Side-chain swaps in an antibody Fv against a Microviridae nonstructural protein

The target is a nonstructural protein from Microviridae sp., possibly a single domain of it: MLMQVFSILDVKTGAFGSPFFAFNVSVAQRNVAAAVRDGESMLSKFPGDFQLFQIGSFDDGSGLLEPMVPPLAVCNVASLREVVHAS

The starting Fv, numbered sequentially along its heavy chain (HC) and light chain (LC): VH: QVQLVQSGSELKKPGASVRISCKASGYSLKNDTMNWVRQAPGQGLEWMGWIQGAIDKPTYAQAFTGRFVFSLDTSVNTAYLQINSLEAGDTAVYYCARYTVEGDKYYVYWGQGTLVTVSS VL: QSALTQPPSASGSPGQSVTISCTGTSSDVGRLNYVSWYQQHPGSAPKLIIYEVSKRASGVPDRFSGSKSGNTASLTVSGLQAEDEADYYCSSYTLKTGLVFGGGTKLTVL

Nothing here was measured in a lab; every structure and every outcome is a computed prediction.

From what the model says, HC W50M likely diminishes binding. In CDR-H2, W50 lies against the target's loop prolines P70 and P71, and a flat indole is a good partner for proline rings. Methionine is thinner and more flexible, so it may offer them a poorer surface. The mutant cannot be placed reliably, leaving its contacts unknown, and the starting design remains the incumbent.

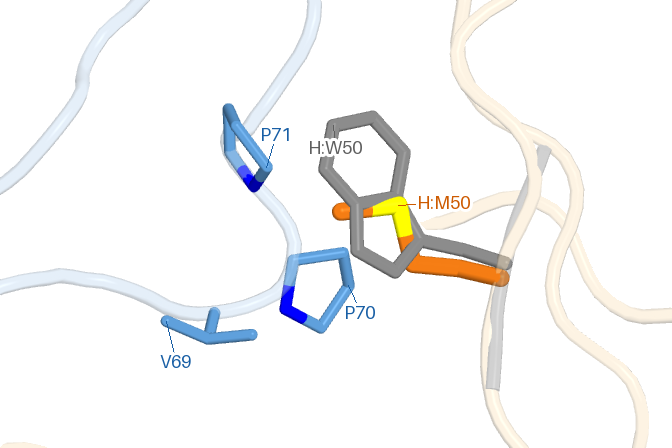
HC W50M laid onto the earlier pose beside target V69, P70 and P71, with the old side chain gray, the new one orange and target residues blue. Only one of the repeated predictions is pictured each time, with dashes for its possible hydrogen bonds; a bond that most other predictions lack is treated as absent in the text.

Consider LC Y34L with LC Y93K. Relative to the incumbent, predicted affinity is lowered. Y34, in CDR-L1, hydrogen-bonds to target Q4 and S57 and rests against M68, while Y93, in CDR-L3, covers target M68 and V69. The swaps remove both rings and introduce a charge where a tyrosine met hydrophobic residues. Either could hurt, and the mutant's pose is too uncertain to say more.

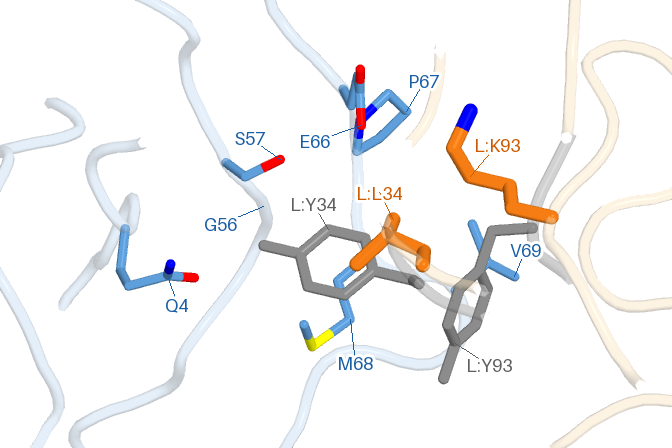
LC Y34L and Y93K with target Q4, S57, M68, V69 and their neighbours.

The model says HC N31D with HC Y99F strengthens the interface. Position 31, in CDR-H1, only brushes target Q51 and N76 afterwards, though the backbone of neighbouring HC K30 gains a hydrogen bond to Q51. In CDR-H3, Y99 contacted target P70 and L72 and made a backbone hydrogen bond with A73, whereas F99 just grazes L72. HC V101 also loses its backbone bond to A73. The contacts hardly explain the gain, and neither swap can take the credit alone. This mutant becomes the incumbent.

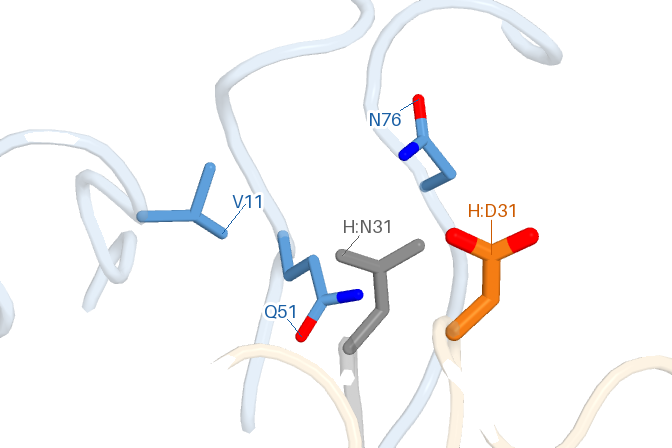
HC N31D with target V11, Q51 and N76.

With HC T33I and LC T97K, the modelled complex seems more tightly bound. In CDR-H1, T33 touched target F53; isoleucine keeps that contact and reaches P71 too, trading a hydroxyl for more hydrocarbon between two nonpolar rings. Nearby, HC D31 now hydrogen-bonds to target Q51, and HC Q52 settles against target L9 and F53. LC position 97, in CDR-L3, makes no lasting contact either way, so I33 is the likelier contributor, though it is not tested alone. Both swaps are carried forward.

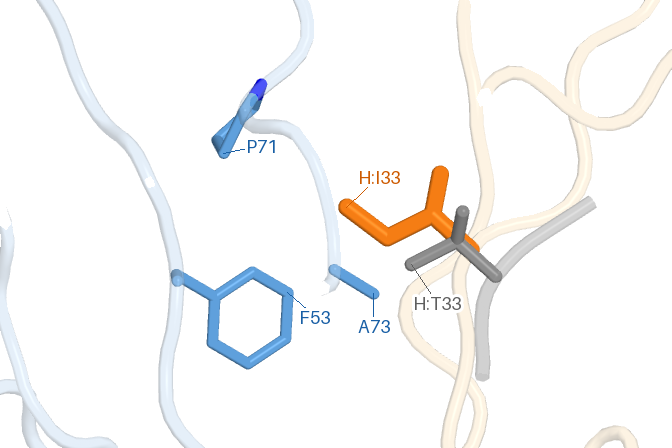
HC T33I with target F53, P71 and A73.

The grip of the LC L95W, LC G98A mutant on the target is predicted to loosen. Both positions are in CDR-L3. L95 sat against target P67, but the tryptophan finds no stable contact, perhaps because it is too bulky to take the same place. A98 skims target V69 much as glycine did, and LC Y34 loses its hydrogen bond to target Q4. The incumbent stays.

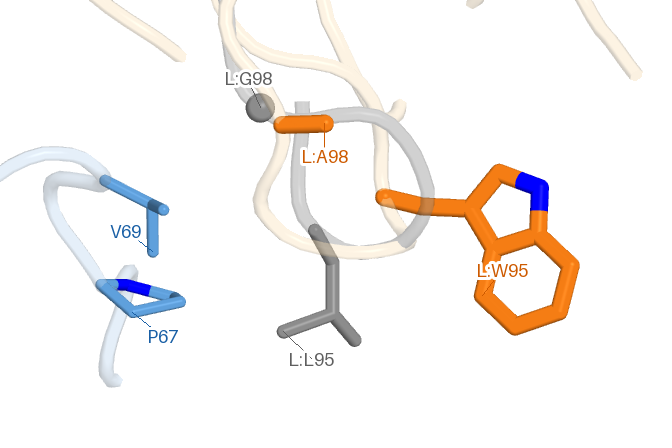
LC L95W and G98A with target P67 and V69.

Were the binder to take on LC Y34N, the expected result would be a loss of binding. The tyrosine reaches target Q4 with a hydrogen bond while lying across S57 and M68. Asparagine can hydrogen-bond to S57 but gives up the rest, and new contacts from HC N35 to target P70 and LC Y93 to target P67 do not compensate. As this is a single swap, it suggests that polarity alone cannot replace the ring and its reach.

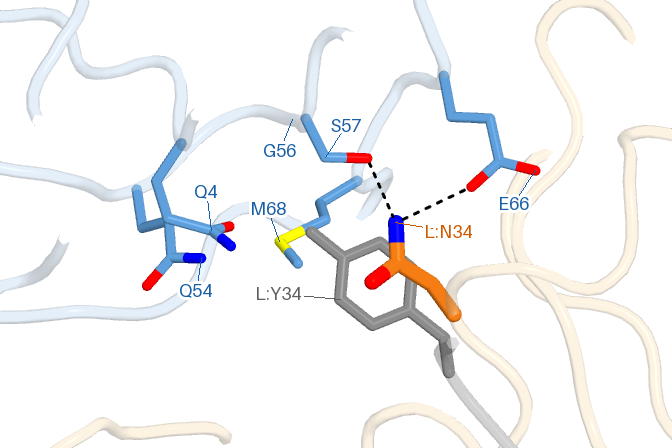
LC Y34N with target Q4, S57, M68 and surrounding residues.

Going by the model, HC D31N with HC F99I likely diminishes binding a great deal. N31 loses the aspartate's hydrogen bond to target Q51, and I99 makes only glancing contact with target L72 and A73. The pose shifts, and HC K30, Q52 and V101 lose their holds on target Q51, L9 and V25, respectively. The missing charge at 31 or the branched side chain at 99 could be responsible.

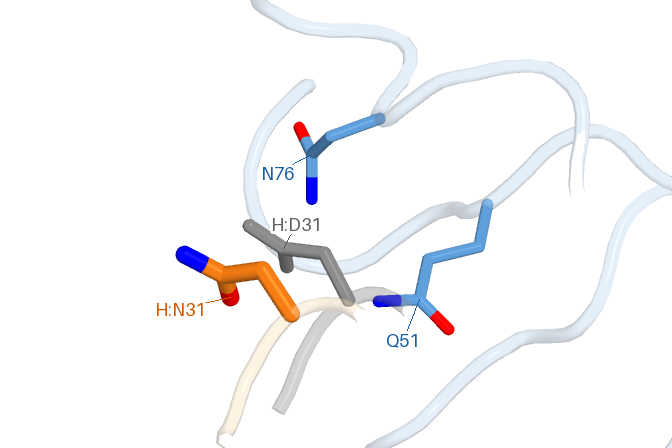
HC D31N with target Q51 and N76.

Consider HC D32F with LC Y34F. Predicted affinity falls far below the incumbent's. HC position 32, in CDR-H1, touches target A73 as either residue. LC F34 keeps the ring against target S57 and M68 and adds G56, but has no hydroxyl to bond with Q4. That bond may matter, although replacing a small acid with a large aromatic at HC 32 could also be costly.

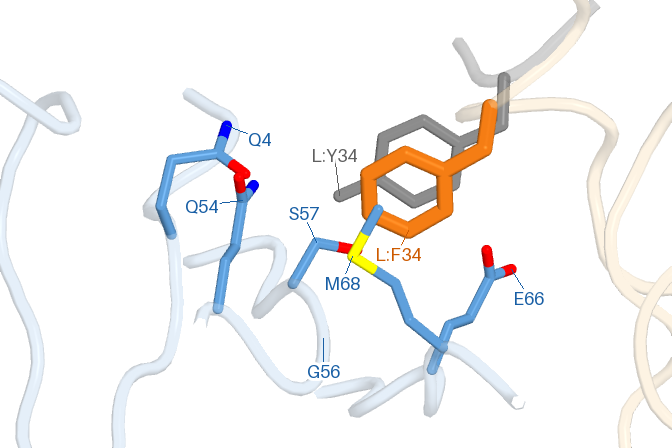
LC Y34F with target Q4, G56, S57, M68 and their neighbours.

The model says HC N35P with LC L99D weakens the interface. HC N35, at the end of CDR-H1, and LC L99, in CDR-L3, both lightly touched target P70, and neither replacement stays in contact. The pose moves: HC I33 leaves target F53 for L72, and HC K30 and D31 lose their bonds to target Q51. Proline removes a backbone donor and aspartate puts charge in place of a hydrophobe, so either might disturb the support beneath the binding loops.

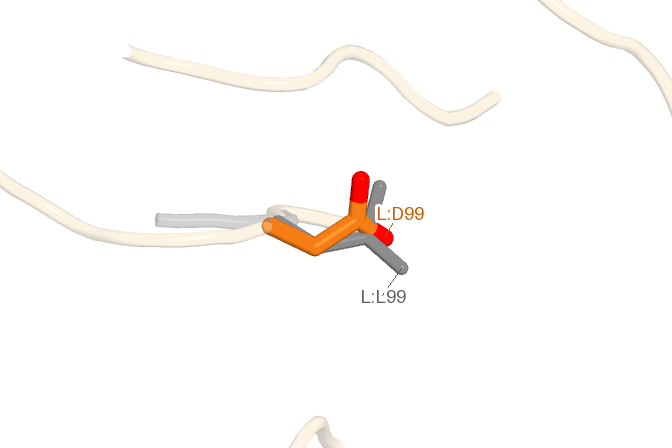
LC L99D, with the old binder laid onto the new pose and no target residue close enough to draw.

With HC D31E and LC V53A, the modelled complex seems about as tightly bound as before. The longer glutamate loses the hydrogen bond to target Q51 and only brushes Q51, A73 and N76. LC position 53, in CDR-L2, has no persistent target contact before or after. This hints that an acid at HC 31 matters more than that particular bond, but the incumbent is kept.

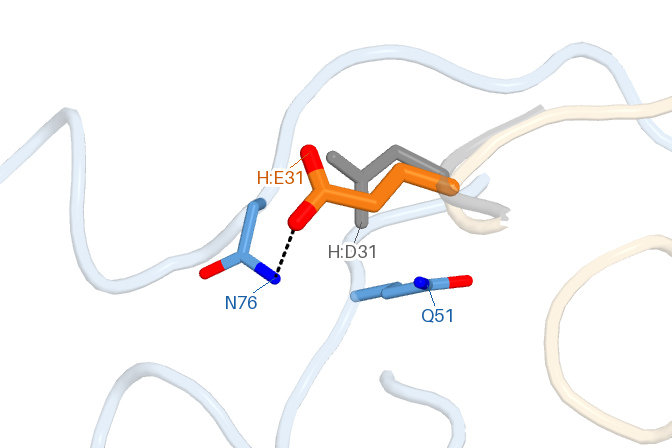
HC D31E with target Q51 and N76.

The predicted grip of the HC F99Q, LC Y93W mutant loosens. Q99 gains a hydrogen bond to the backbone of target A73, where phenylalanine merely grazed L72. LC W93, however, leaves the tyrosine's place against target M68 and V69 and meets L72 instead. The binder adopts a different pose altogether, so the new bond belongs to another, less favored arrangement, and the blame cannot be divided.

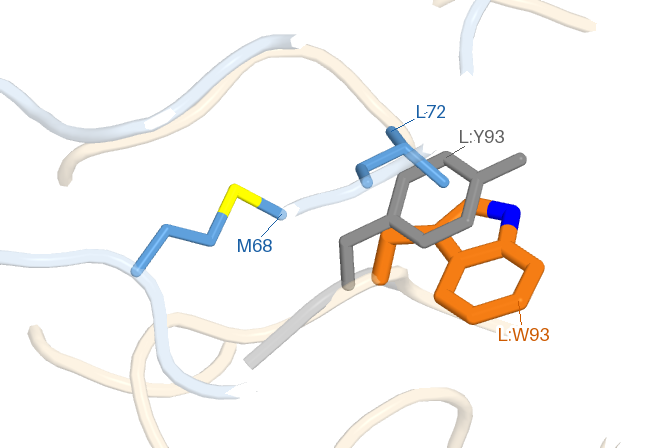
LC Y93W with target M68 and L72, the old binder laid onto the new pose.

Were the binder to take on HC Q52L, the expected result would be a large improvement in binding. In CDR-H2, Q52 held a polar amide against L9 and F53, hydrophobic residues on the target's strands. Leucine keeps both contacts and adds target F16, while HC D104 gains contact with target S26. The likely reason is that leucine fills this greasy patch without burying polar atoms that lack partners. Here the credit belongs to one swap, and the mutant becomes the incumbent.

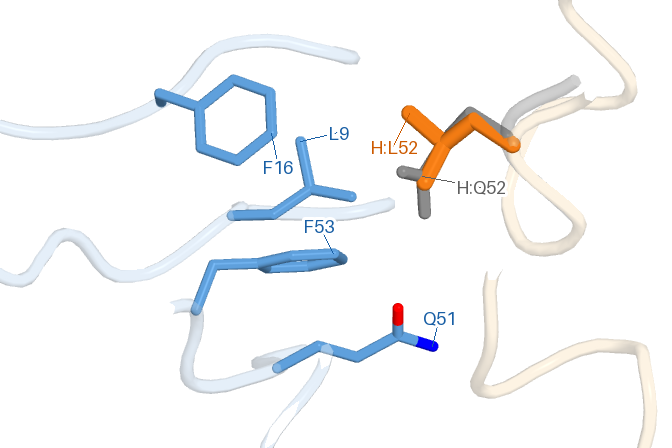
HC Q52L with target L9, F16, Q51 and F53.

According to the model, HC A54H with LC Y34L likely diminishes binding sharply. HC position 54, in CDR-H2, touches target V11 as either alanine or histidine. The incumbent's LC Y34 hydrogen-bonds to target Q4 and the G56 backbone and lies over G56, S57 and M68; leucine retains only M68. HC K30 also loses its bond to target Q51. Losing the tyrosine is the more visible damage, but the bulkier histidine may contribute.

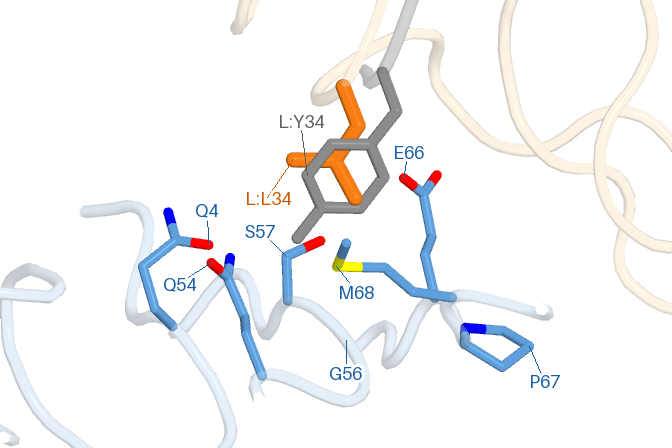
LC Y34L with target Q4, G56, S57, M68 and nearby residues.

Consider HC D31N with LC R31K. Against the incumbent, computed affinity is greatly lowered. HC D31 was hydrogen-bonded to target Q51 and N76, which asparagine only skims. LC R31, in CDR-L1, lay against target L64 and formed a salt bridge and a backbone hydrogen bond with E66; lysine keeps the charge yet scarcely reaches E66. The pose shifts, and HC L52 comes away from target F16 and F53. Both swaps look conservative, but together they release contacts on separate parts of the target.

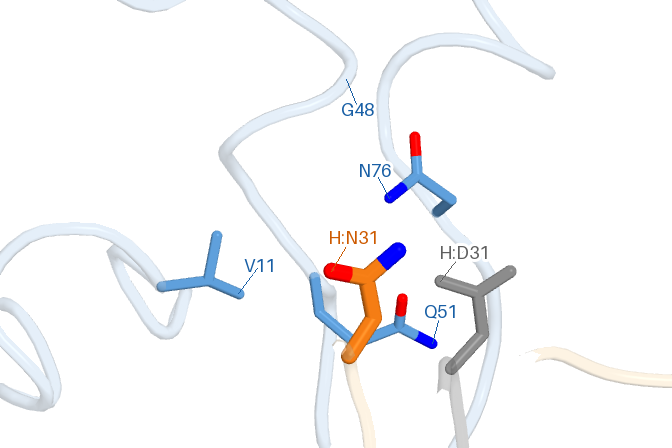
HC D31N with target V11, G48, Q51 and N76.

The model says LC Y93F leaves the interface essentially intact. Phenylalanine covers target M68 and V69 just as tyrosine did, so the ring seems to do the work and the hydroxyl looks dispensable. Elsewhere, LC R31 loses its backbone bond to target E66, while LC Y34 gains contact with E66 and HC D32 with target A73. With no clear gain, the incumbent stays.

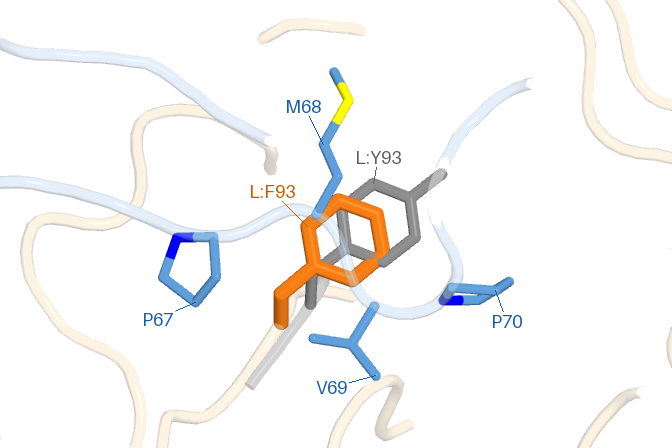
LC Y93F with target P67, M68, V69 and P70.

With HC W50V and LC Y34F, the modelled complex seems much more loosely bound. Valine still touches target P70 but no longer spans to P71. LC F34 preserves the ring's contacts with target G56, S57 and M68 while losing the hydrogen bonds to Q4 and the G56 backbone. Both losses echo earlier mutants, though their shares cannot be separated.

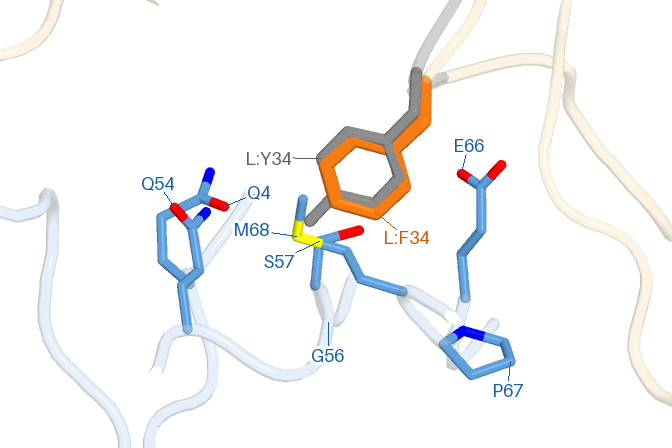
LC Y34F with target Q4, G56, S57, M68 and adjacent residues.

The best design overall carries HC N31D, T33I, Q52L and Y99F with LC T97K. It is predicted to bind far better than the start, with a confidently modelled interface: VH: QVQLVQSGSELKKPGASVRISCKASGYSLKDDIMNWVRQAPGQGLEWMGWILGAIDKPTYAQAFTGRFVFSLDTSVNTAYLQINSLEAGDTAVYYCARFTVEGDKYYVYWGQGTLVTVSS VL: QSALTQPPSASGSPGQSVTISCTGTSSDVGRLNYVSWYQQHPGSAPKLIIYEVSKRASGVPDRFSGSKSGNTASLTVSGLQAEDEADYYCSSYTLKKGLVFGGGTKLTVL

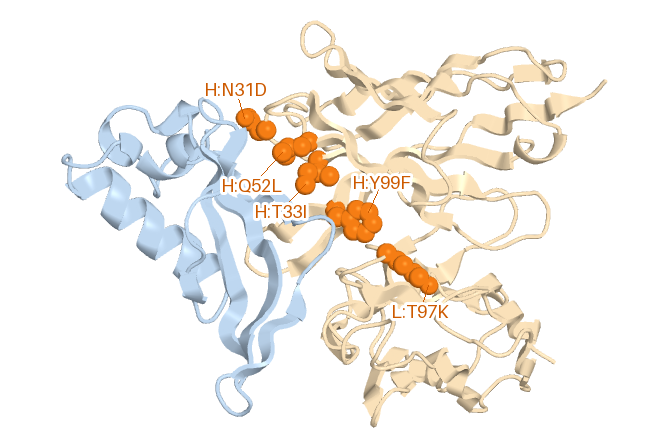
The whole final complex, with the target pale blue, the binder pale orange and side chains that differ from the start as orange spheres.

For this target, the predictions favor hydrophobic side chains over its exposed nonpolar surface. The clearest case is leucine at HC 52 against target L9, F16 and F53, supported by isoleucine at HC 33 between target F53 and P71. They favor tryptophan at HC 50 across target P70 and P71, tyrosine or phenylalanine at LC 93 over target M68 and V69, and, more tentatively, leucine at LC 95 against target P67.

Around those contacts, they favor an acid at HC 31 near target Q51 and N76, arginine at LC 31 for target E66, and tyrosine at LC 34, whose ring covers target S57 and M68 while its hydroxyl reaches Q4. HC V101, against target V25, L72 and V74, and HC D104, bonded to the helical target residues V25 and S26, also carry the interface but were never varied.

The predictions argue against shrinking HC W50 or replacing LC Y34. On the weaker evidence of paired swaps, they also disfavor neutralizing HC 31, putting tryptophan at LC 93 or 95, charge at LC 93 or 99, or proline at HC 35.